The site on L-rhamnose mutarotase from Pseudomonadota posed a mixed chemical problem. Its largely helical surface placed nonpolar side chains beside charged ones, so a binder had to cover the former without leaving the latter stripped of water and unpaired. Single changes to a nanobody (VHH) were each compared with the baseline, the best design up to that point. All structures and binding outcomes were computed, and none was checked by experiment.

Target sequence: MPRRYYALDLRDDDAAIAEYERLHQPGNVWPEIAATIHASGIEEMEIFRTGNRLVMVVQVPDDYDVPIKRQVDDPMTHAWEALMDRYQQRLPWAETGQKWVPMARIFSLAETLSAGLSGKKT

Starting nanobody: QVQLQESGGGLVQAGGSLRLSCAASGTTEEDDYEGWYRQAPGKQREWVAGIIEEDLTSYADFVKGRFTISRDNAKNTVFLQMNSLKPEDTAVYYCNRLGIAKPPEGVPWGKGTQVTVSS

The two are predicted to dock like this:
Amino acid sequence: MPRRYYALDLRDDDAAIAEYERLHQPGNVWPEIAATIHASGIEEMEIFRTGNRLVMVVQVPDDYDVPIKRQVDDPMTHAWEALMDRYQQRLPWAETGQKWVPMARIFSLAETLSAGLSGKKT
Amino acid sequence: QVQLQESGGGLVQAGGSLRLSCAASGTTEEDDYEGWYRQAPGKQREWVAGIIEEDLTSYADFVKGRFTISRDNAKNTVFLQMNSLKPEDTAVYYCNRLGIAKPPEGVPWGKGTQVTVSS
């Protein structure tokens, strides 16, 4: 069950950060948004914060080939994304129209250890 | 309950302009989201533009700077200024408004206003 990792910033403003976190608590997040995420085939989604930096971790099925679909042509999704725009800040290297920026893995201990084992007779 | 009334549609030649209006009654919240949508015959309804507050706007890619969404100071009317109109902009245009202070309970639709762009 592979994980995908994304980065985004919040505006560096204590009130904006606090409100963003409040909106993502159970009972505050819009049920239709959570349902849309679940229906897209995402198995789990978590957002972590340090300072104004966010990391989103998405767990998807093994054969999930598509980008995480964000474009749903319904008013609830468009209103939620507009609300999020109050608090979010694009990363400087984000492409036009990109909000969450994918993160590349630069180190894996397991791959490093496996490469060492492949070089030895067993 | 929010009641919506679209107006400002009509027949216009390609390259022309129209300004659509969406008047709403029964809501005064500053946080409301307003959106414009359109539906051409035989096609699905598609999002055109949205506004939250007076200065946080967004547009569908096909707009390409031709349309501008705005809200007046009374906050009961939202406009869609459409410039450089093309025949493919021909559709019924709908607005809606969603309160965002709490999770919305549904999507109210108006009757729409017909825009016809002749070549």
């Amino acid at each position: 069950m592979p994980r995908r990792y994304y980065a985004l910033d919040l505006r560096d403003d204590d009130a904006a950060i606090a409100e963003y976190e409040r909106l993502h608590q159970p009972g505050n997040v819009w049920p239709e948004i959570a349902a849309t995420i679940h229906a897209s085939g995402i198995e789990e989604m978590e957002i972590f914060r340090t300072g104004n930096r966010l990391v989103m971790v998405v767990q998807v099925p093994d054969d999930y080939d598509v980008p995480i679909k964000r474009q749903v042509d319904d008013p609830m999704t468009h209103a939620w994304e507009a609300l999020m725009d109050r608090y979010q800040q694009r990363l400087p290297w984000a492409e036009t129209g990109q909000k969450w920026v994918p993160m590349a893995r630069i180190f894996s201990l397991a791959e490093t250890l496996s490469a060492g084992l492949s070089g030895k007779k067993t | 309950q929010v009641q919506l009334q679209e107006s400002g549609g009509g027949l216009v030649q390609a390259g022309g302009s129209l300004r659509l209006s969406c008047a709403a009654s029964g809501t005064t919240e500053e946080d409301d989201y307003e959106g414009w949508y359109r539906q051409a015959p035989g096609k699905q309804r598609e999002w055109v533009a949205g506004i939250i507050e007076e200065d946080l706007t967004s547009y569908a890619d096909f707009v390409k700077g031709r349309f501008t969404i705005s809200r007046d100071n009374a906050k009961n009317t939202v406009f869609l200024q459409m410039n450089s109109l093309k025949p493919e902009d021909t559709a019924v245009y709908y607005c809606n408004r969603l309160g965002i202070a709490k999770p919305p309970e549904g999507v109210p639709w108006g009757k729409g206003t017909q825009v016809t762009v002749s070549s």

Residues were numbered sequentially along each chain, not by an antibody scheme.

The first design carried L56I in CDR2, where binder Leu56 lay against target Arg86. The predicted outcome was essentially no change in affinity, and leucine was kept. Isoleucine met the same arginine, suggesting that either aliphatic shape could serve.

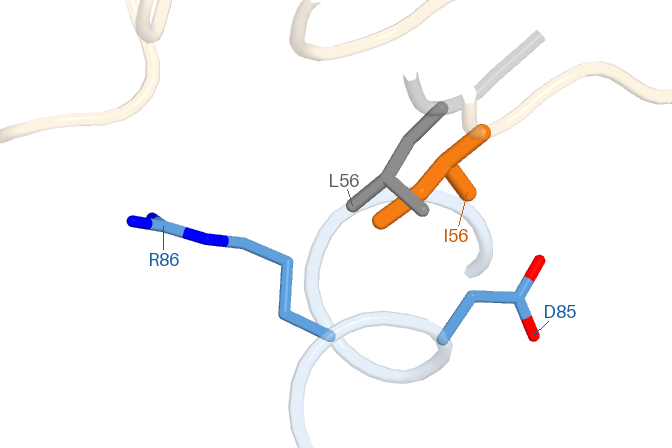
L56I is shown with the old side chain in gray, the new one in orange, and target Asp85 and Arg86 in blue. Throughout, dashed lines are the polar contacts of just the one model drawn; the text follows the consensus of the predictions, so the two can differ.

Y33L replaced a CDR1 tyrosine that rested on target His78, Ala79 and Ala82. Once it was introduced, the nanobody became a far weaker binder in the prediction. No reliable pose emerged. The small alanines probably left room on the helix for a flat ring, which branched leucine could not mimic.

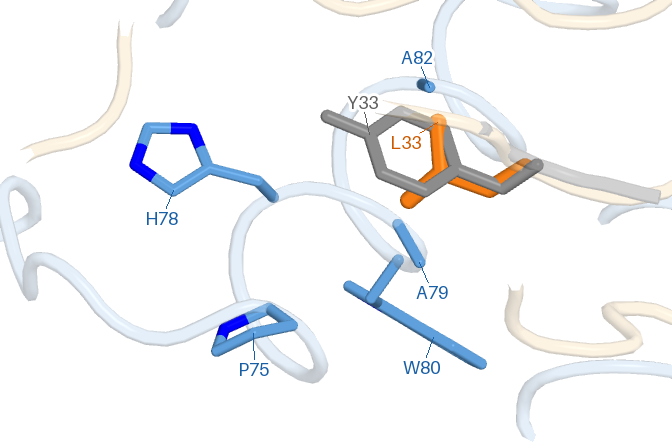
Y33L is overlaid on the baseline pose near target His78, Ala79 and Ala82.

Y33R put arginine in place of the same ring over target His78, Ala79 and Ala82. This variant was expected to bind far more weakly than the baseline. Its placement was uncertain, but a flexible, charged chain would plausibly suit the alanine methyl groups poorly.

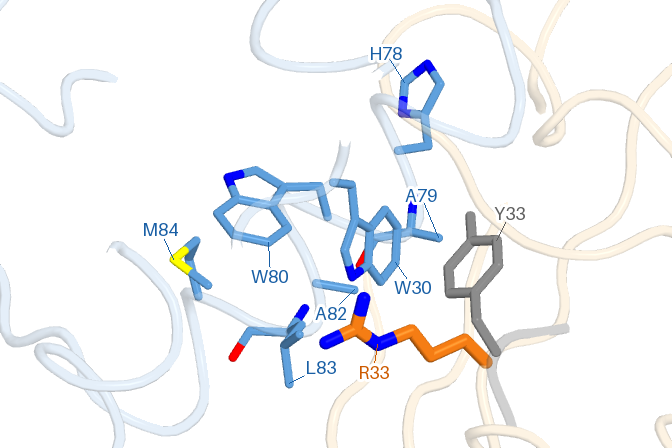
Y33R is overlaid on the baseline pose near target His78, Ala79, Ala82 and Leu83.

In CDR3, I100P altered a residue that touched target Trp30 and Leu83. Predicted binding after this change was much weaker, and the complex could not be modelled with confidence. Proline, although nonpolar, restricts the backbone and lacks an amide hydrogen, so it may have distorted the loop.

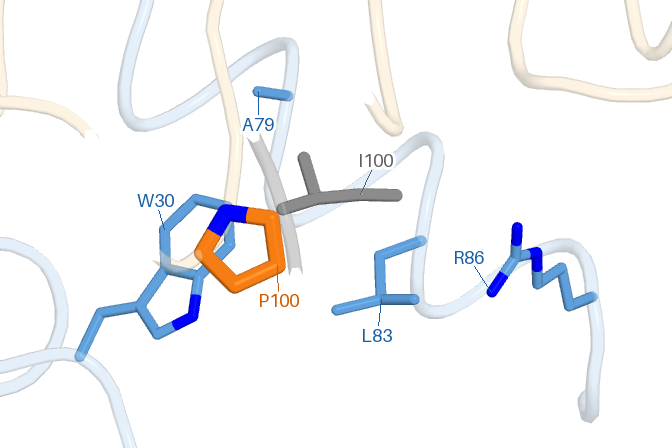
I100P is superposed on the baseline pose beside target Trp30 and Leu83.

P104S replaced a CDR3 proline that sat against target Trp30 and Met76. The predicted outcome was a large loss of affinity, with no dependable pose. Serine probably gave up both the nonpolar contact and the stiffness that the ring supplied.

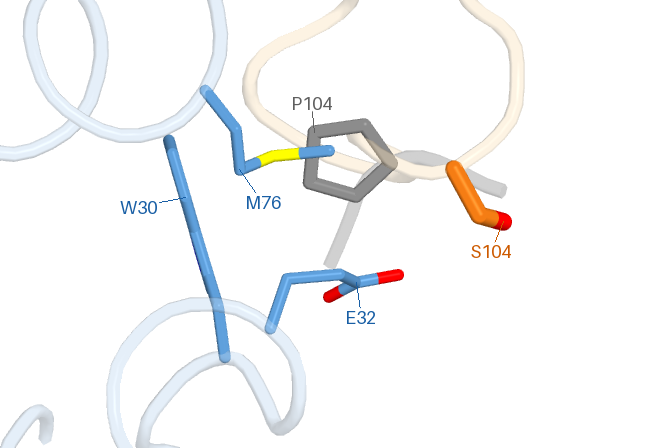
P104S is shown with target Trp30, Glu32 and Met76.

D31S removed the CDR1 carboxylate that formed a salt bridge with target Arg86. With serine in place, the nanobody was predicted to be a much weaker binder. No trustworthy arrangement was found. The charge pair appeared to matter even though binder Glu53 offered that arginine another acidic partner.

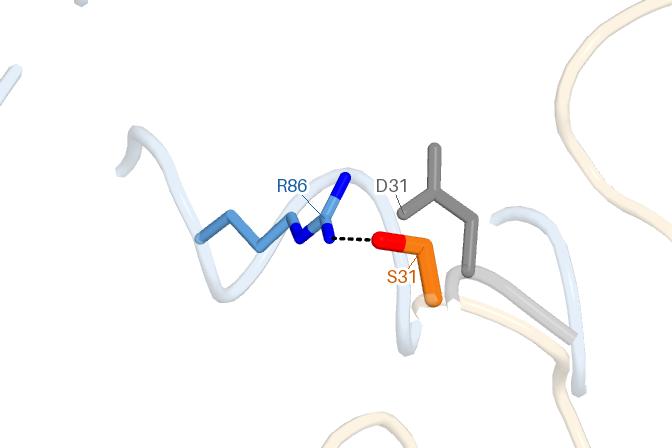
D31S is shown with target Arg86.

Y33A cut the binder side chain covering target His78, Ala79 and Ala82 down to a methyl group. The variant was expected to show far weaker binding than the baseline. It could not be placed reliably, and alanine was presumably too short to span this stretch of helix.

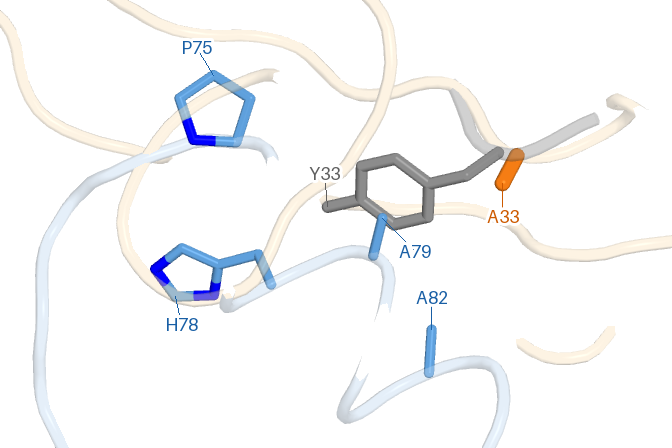
Y33A is laid onto the baseline pose near target His78, Ala79 and Ala82.

P104R introduced a long, cationic side chain where the binder's proline met target Trp30 and Met76. Computed binding was much weaker, and the new contacts remained undefined. Since small serine and large arginine fared alike, the likely common cause was loss of the compact, rigid ring.

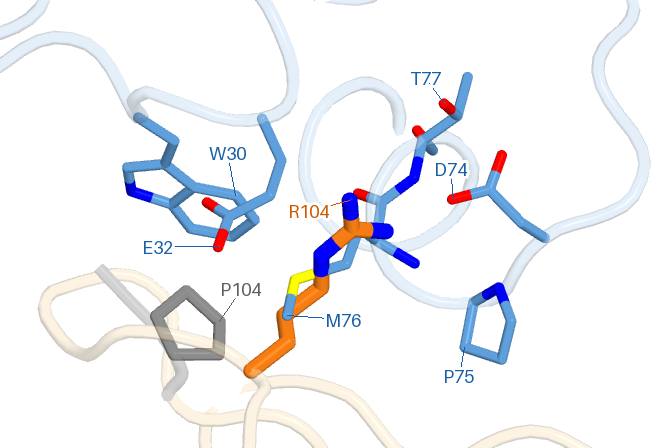
P104R is laid onto the baseline pose near target Trp30, Glu32 and Met76.

P103Y changed the adjacent CDR3 proline, which contacted target Trp30 and Pro31. The predicted outcome was a loss of affinity. Tyrosine kept both contacts and also touched and hydrogen-bonded to target Glu32, while elsewhere binder Glu53 lost its packing against target Arg86. The added bond may not have repaid that loss and the cost of a looser loop.

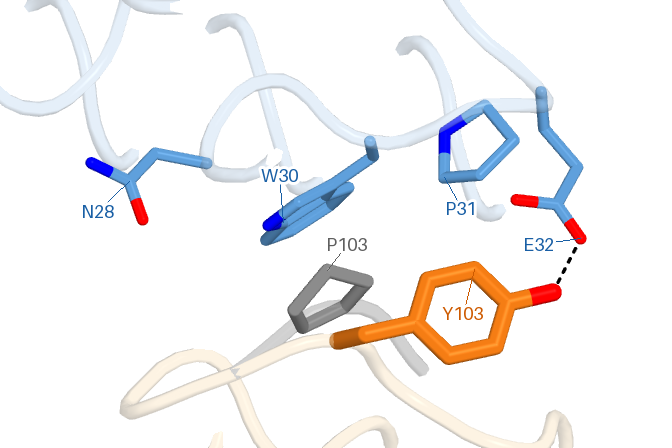
P103Y is shown with target Asn28, Trp30, Pro31 and Glu32.

K102H exchanged a CDR3 lysine that only grazed target Trp30. Once histidine was introduced, the modelled nanobody became a far weaker binder, without a credible pose. So marginal a contact did not explain the result.

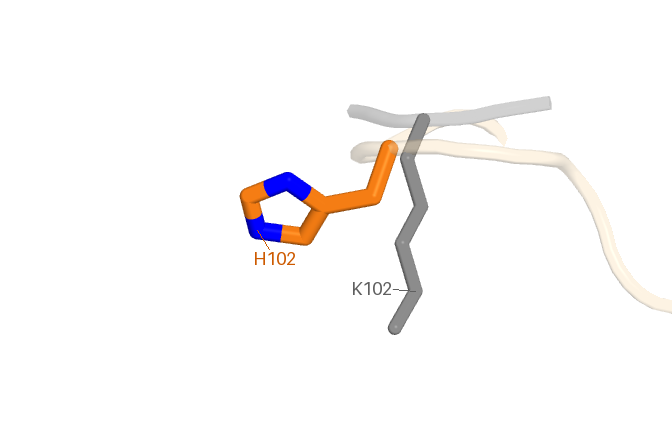
K102H is shown with no target residue near enough to be drawn.

I100V shortened by one carbon the binder side chain lying against target Trp30 and Leu83. This variant was expected to bind more strongly than the baseline, and it became the new baseline. Valine retained both partners, so the contacts alone did not account for the gain. It may have fitted more easily while preserving, unlike proline, a β-branched shape and an ordinary backbone.

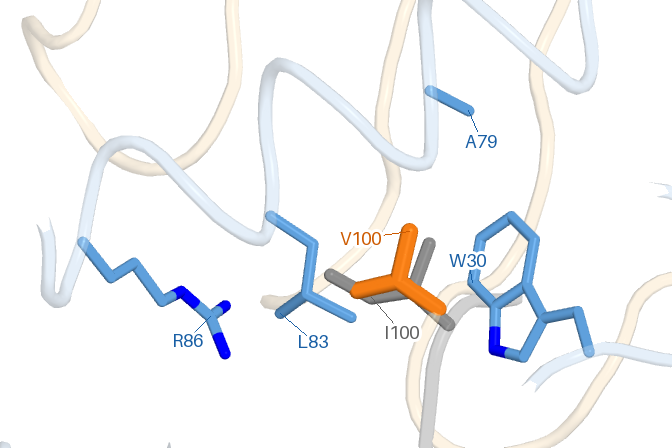
I100V is shown with target Trp30, Ala79, Leu83 and Arg86.

On that background, V107S replaced a CDR3 valine that touched target Pro75 and Met76. Predicted binding after the change was much weaker. The pose was unresolved, but a small hydroxyl side chain was probably poor cover for these nonpolar residues.

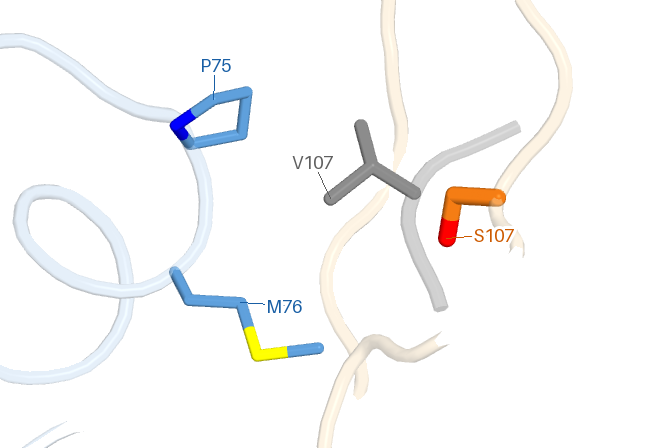
V107S is overlaid on the baseline pose beside target Pro75 and Met76.

I52L moved the branch point of a CDR2 side chain that, in the current baseline, contacted only target Ala82. The predicted outcome was a gain of affinity, and the change joined I100V in the baseline. Leucine stayed against Ala82 and also reached target Arg86, perhaps because branching farther from the backbone brought its methyl groups toward the arginine.

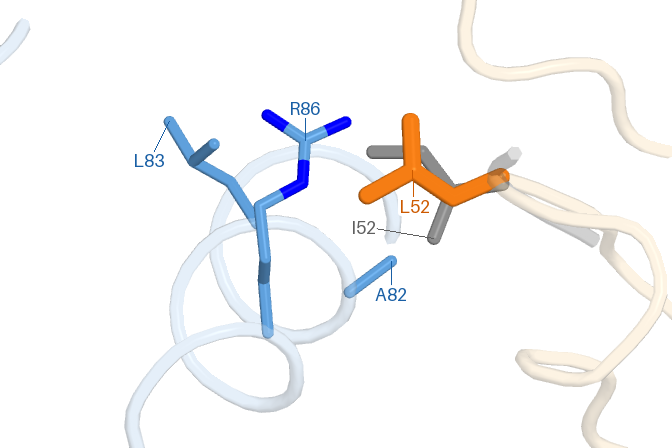
I52L is shown with target Ala82, Leu83 and Arg86.

Y33I substituted a β-branched residue for the binder ring lying on target His78, Ala79 and Ala82. With isoleucine there, the nanobody became a far weaker binder by prediction and had no well-defined pose. As with leucine at this position, hydrophobicity alone seemed insufficient.

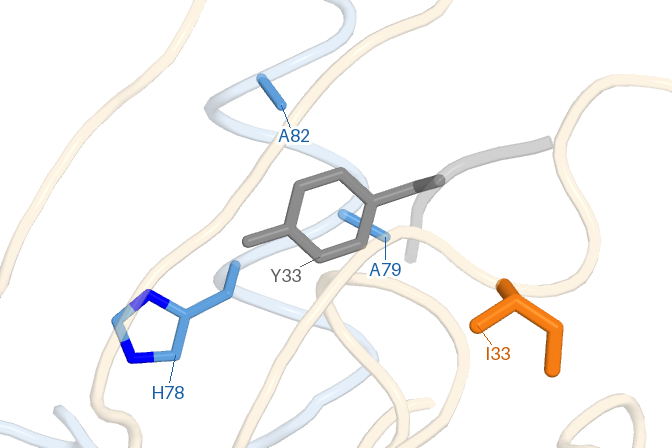
Y33I is superposed on the baseline pose near target His78, Ala79 and Ala82.

L56F enlarged the CDR2 leucine, which by then touched target Asp85 as well as Arg86. The variant was expected to show weaker binding than the baseline. Phenylalanine met the same residues, leaving the cause unclear, although a rigid ring may have adapted less well than leucine or isoleucine to this charged patch.

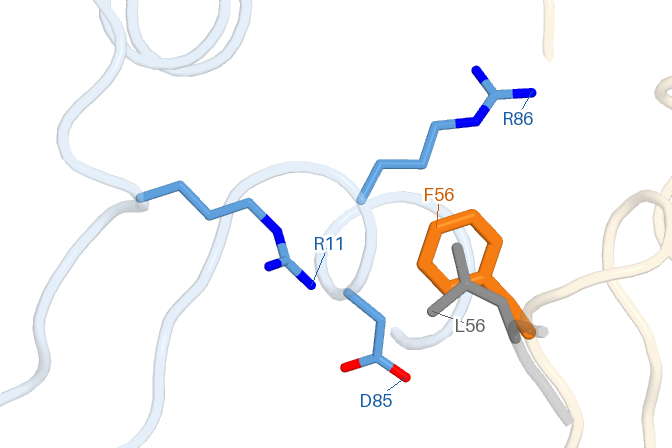
L56F is shown with target Arg11, Asp85 and Arg86.

Y33H offered a smaller aromatic ring in place of the binder tyrosine on target His78, Ala79 and Ala82. Computed binding was far weaker, and no convincing complex resulted. Aromaticity was apparently not enough, possibly because imidazole is more polar and covers less surface.

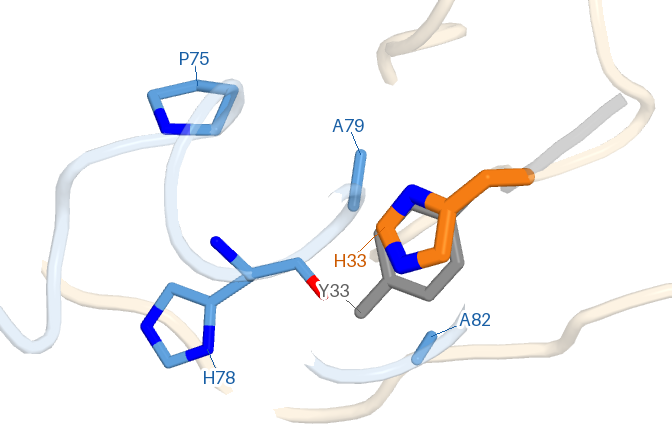
Y33H is overlaid on the baseline pose near target His78, Ala79 and Ala82.

V107I added a carbon to the binder valine facing target Pro75 and Met76. The predicted outcome was no appreciable change in affinity, so valine stayed. Isoleucine preserved both contacts. Set beside the serine result, this suggested a need for nonpolar bulk with some latitude in size.

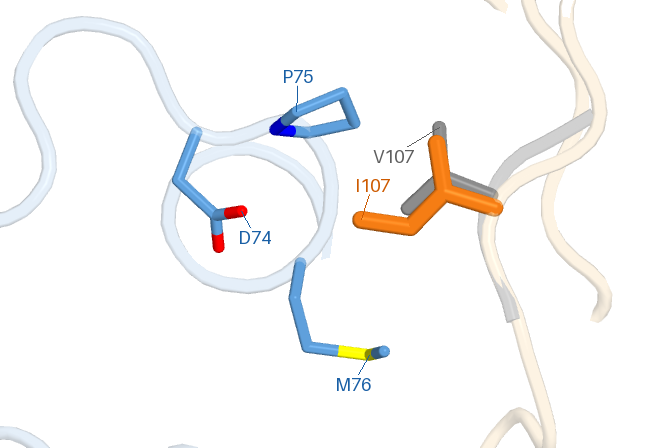
V107I is shown with target Asp74, Pro75 and Met76.

Y33G removed the binder side chain that spanned target His78, Ala79 and Ala82. Once glycine was introduced, the nanobody was predicted to be a much weaker binder, and its position was uncertain. Glycine presumably left the helix uncovered and may also have loosened CDR1.

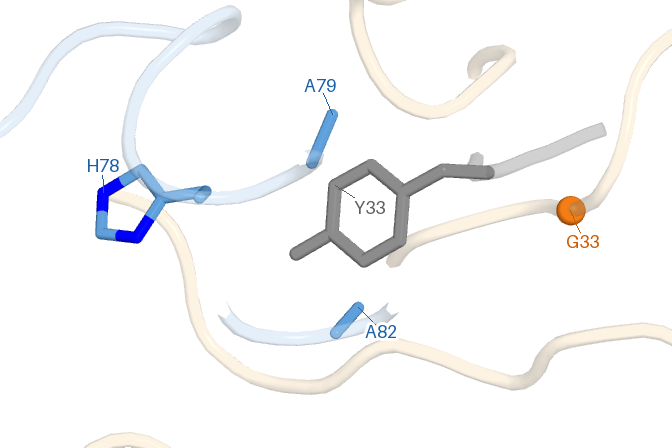
Y33G is laid onto the baseline pose near target His78, Ala79 and Ala82.

The best design overall combined I100V and I52L. Its predicted binding was far better than that of the starting nanobody, although confidence in the modelled interface was moderate.

Final nanobody: QVQLQESGGGLVQAGGSLRLSCAASGTTEEDDYEGWYRQAPGKQREWVAGILEEDLTSYADFVKGRFTISRDNAKNTVFLQMNSLKPEDTAVYYCNRLGVAKPPEGVPWGKGTQVTVSS

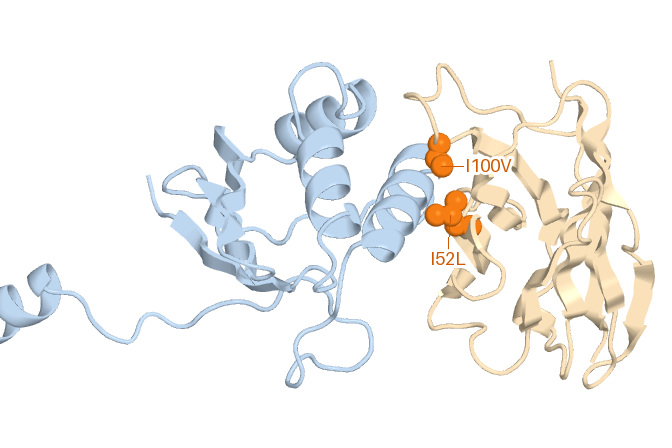
The whole complex is shown with the target in pale blue, the binder in pale orange, and the I52L and I100V side chains as orange spheres.

Taken together, the predictions favored a binder that laid Tyr33 across target His78, Ala79 and Ala82 and met the neighboring nonpolar surface with compact CDR3 side chains. These were Val100 on target Trp30 and Leu83, Pro103 and Pro104 around target Trp30, and valine or isoleucine at position 107 on target Pro75 and Met76. Target Arg86 was best served by charge pairing from binder Asp31 and aliphatic contact from Leu52 and Leu56. Binder Glu53 also paired with that arginine, while Tyr37, Trp47, Asn96, Leu98 and Trp109 lined the region around target Pro75 and His78, but none of these was varied.

The predictions disfavored every replacement tried for binder Tyr33, as well as neutralizing Asp31, adding or removing CDR3 prolines, and placing serine at 107, phenylalanine at 56 or histidine at 102. What they rewarded was a small adjustment in the length or branching of an aliphatic side chain already in contact, with the tyrosine, prolines and salt bridges left intact.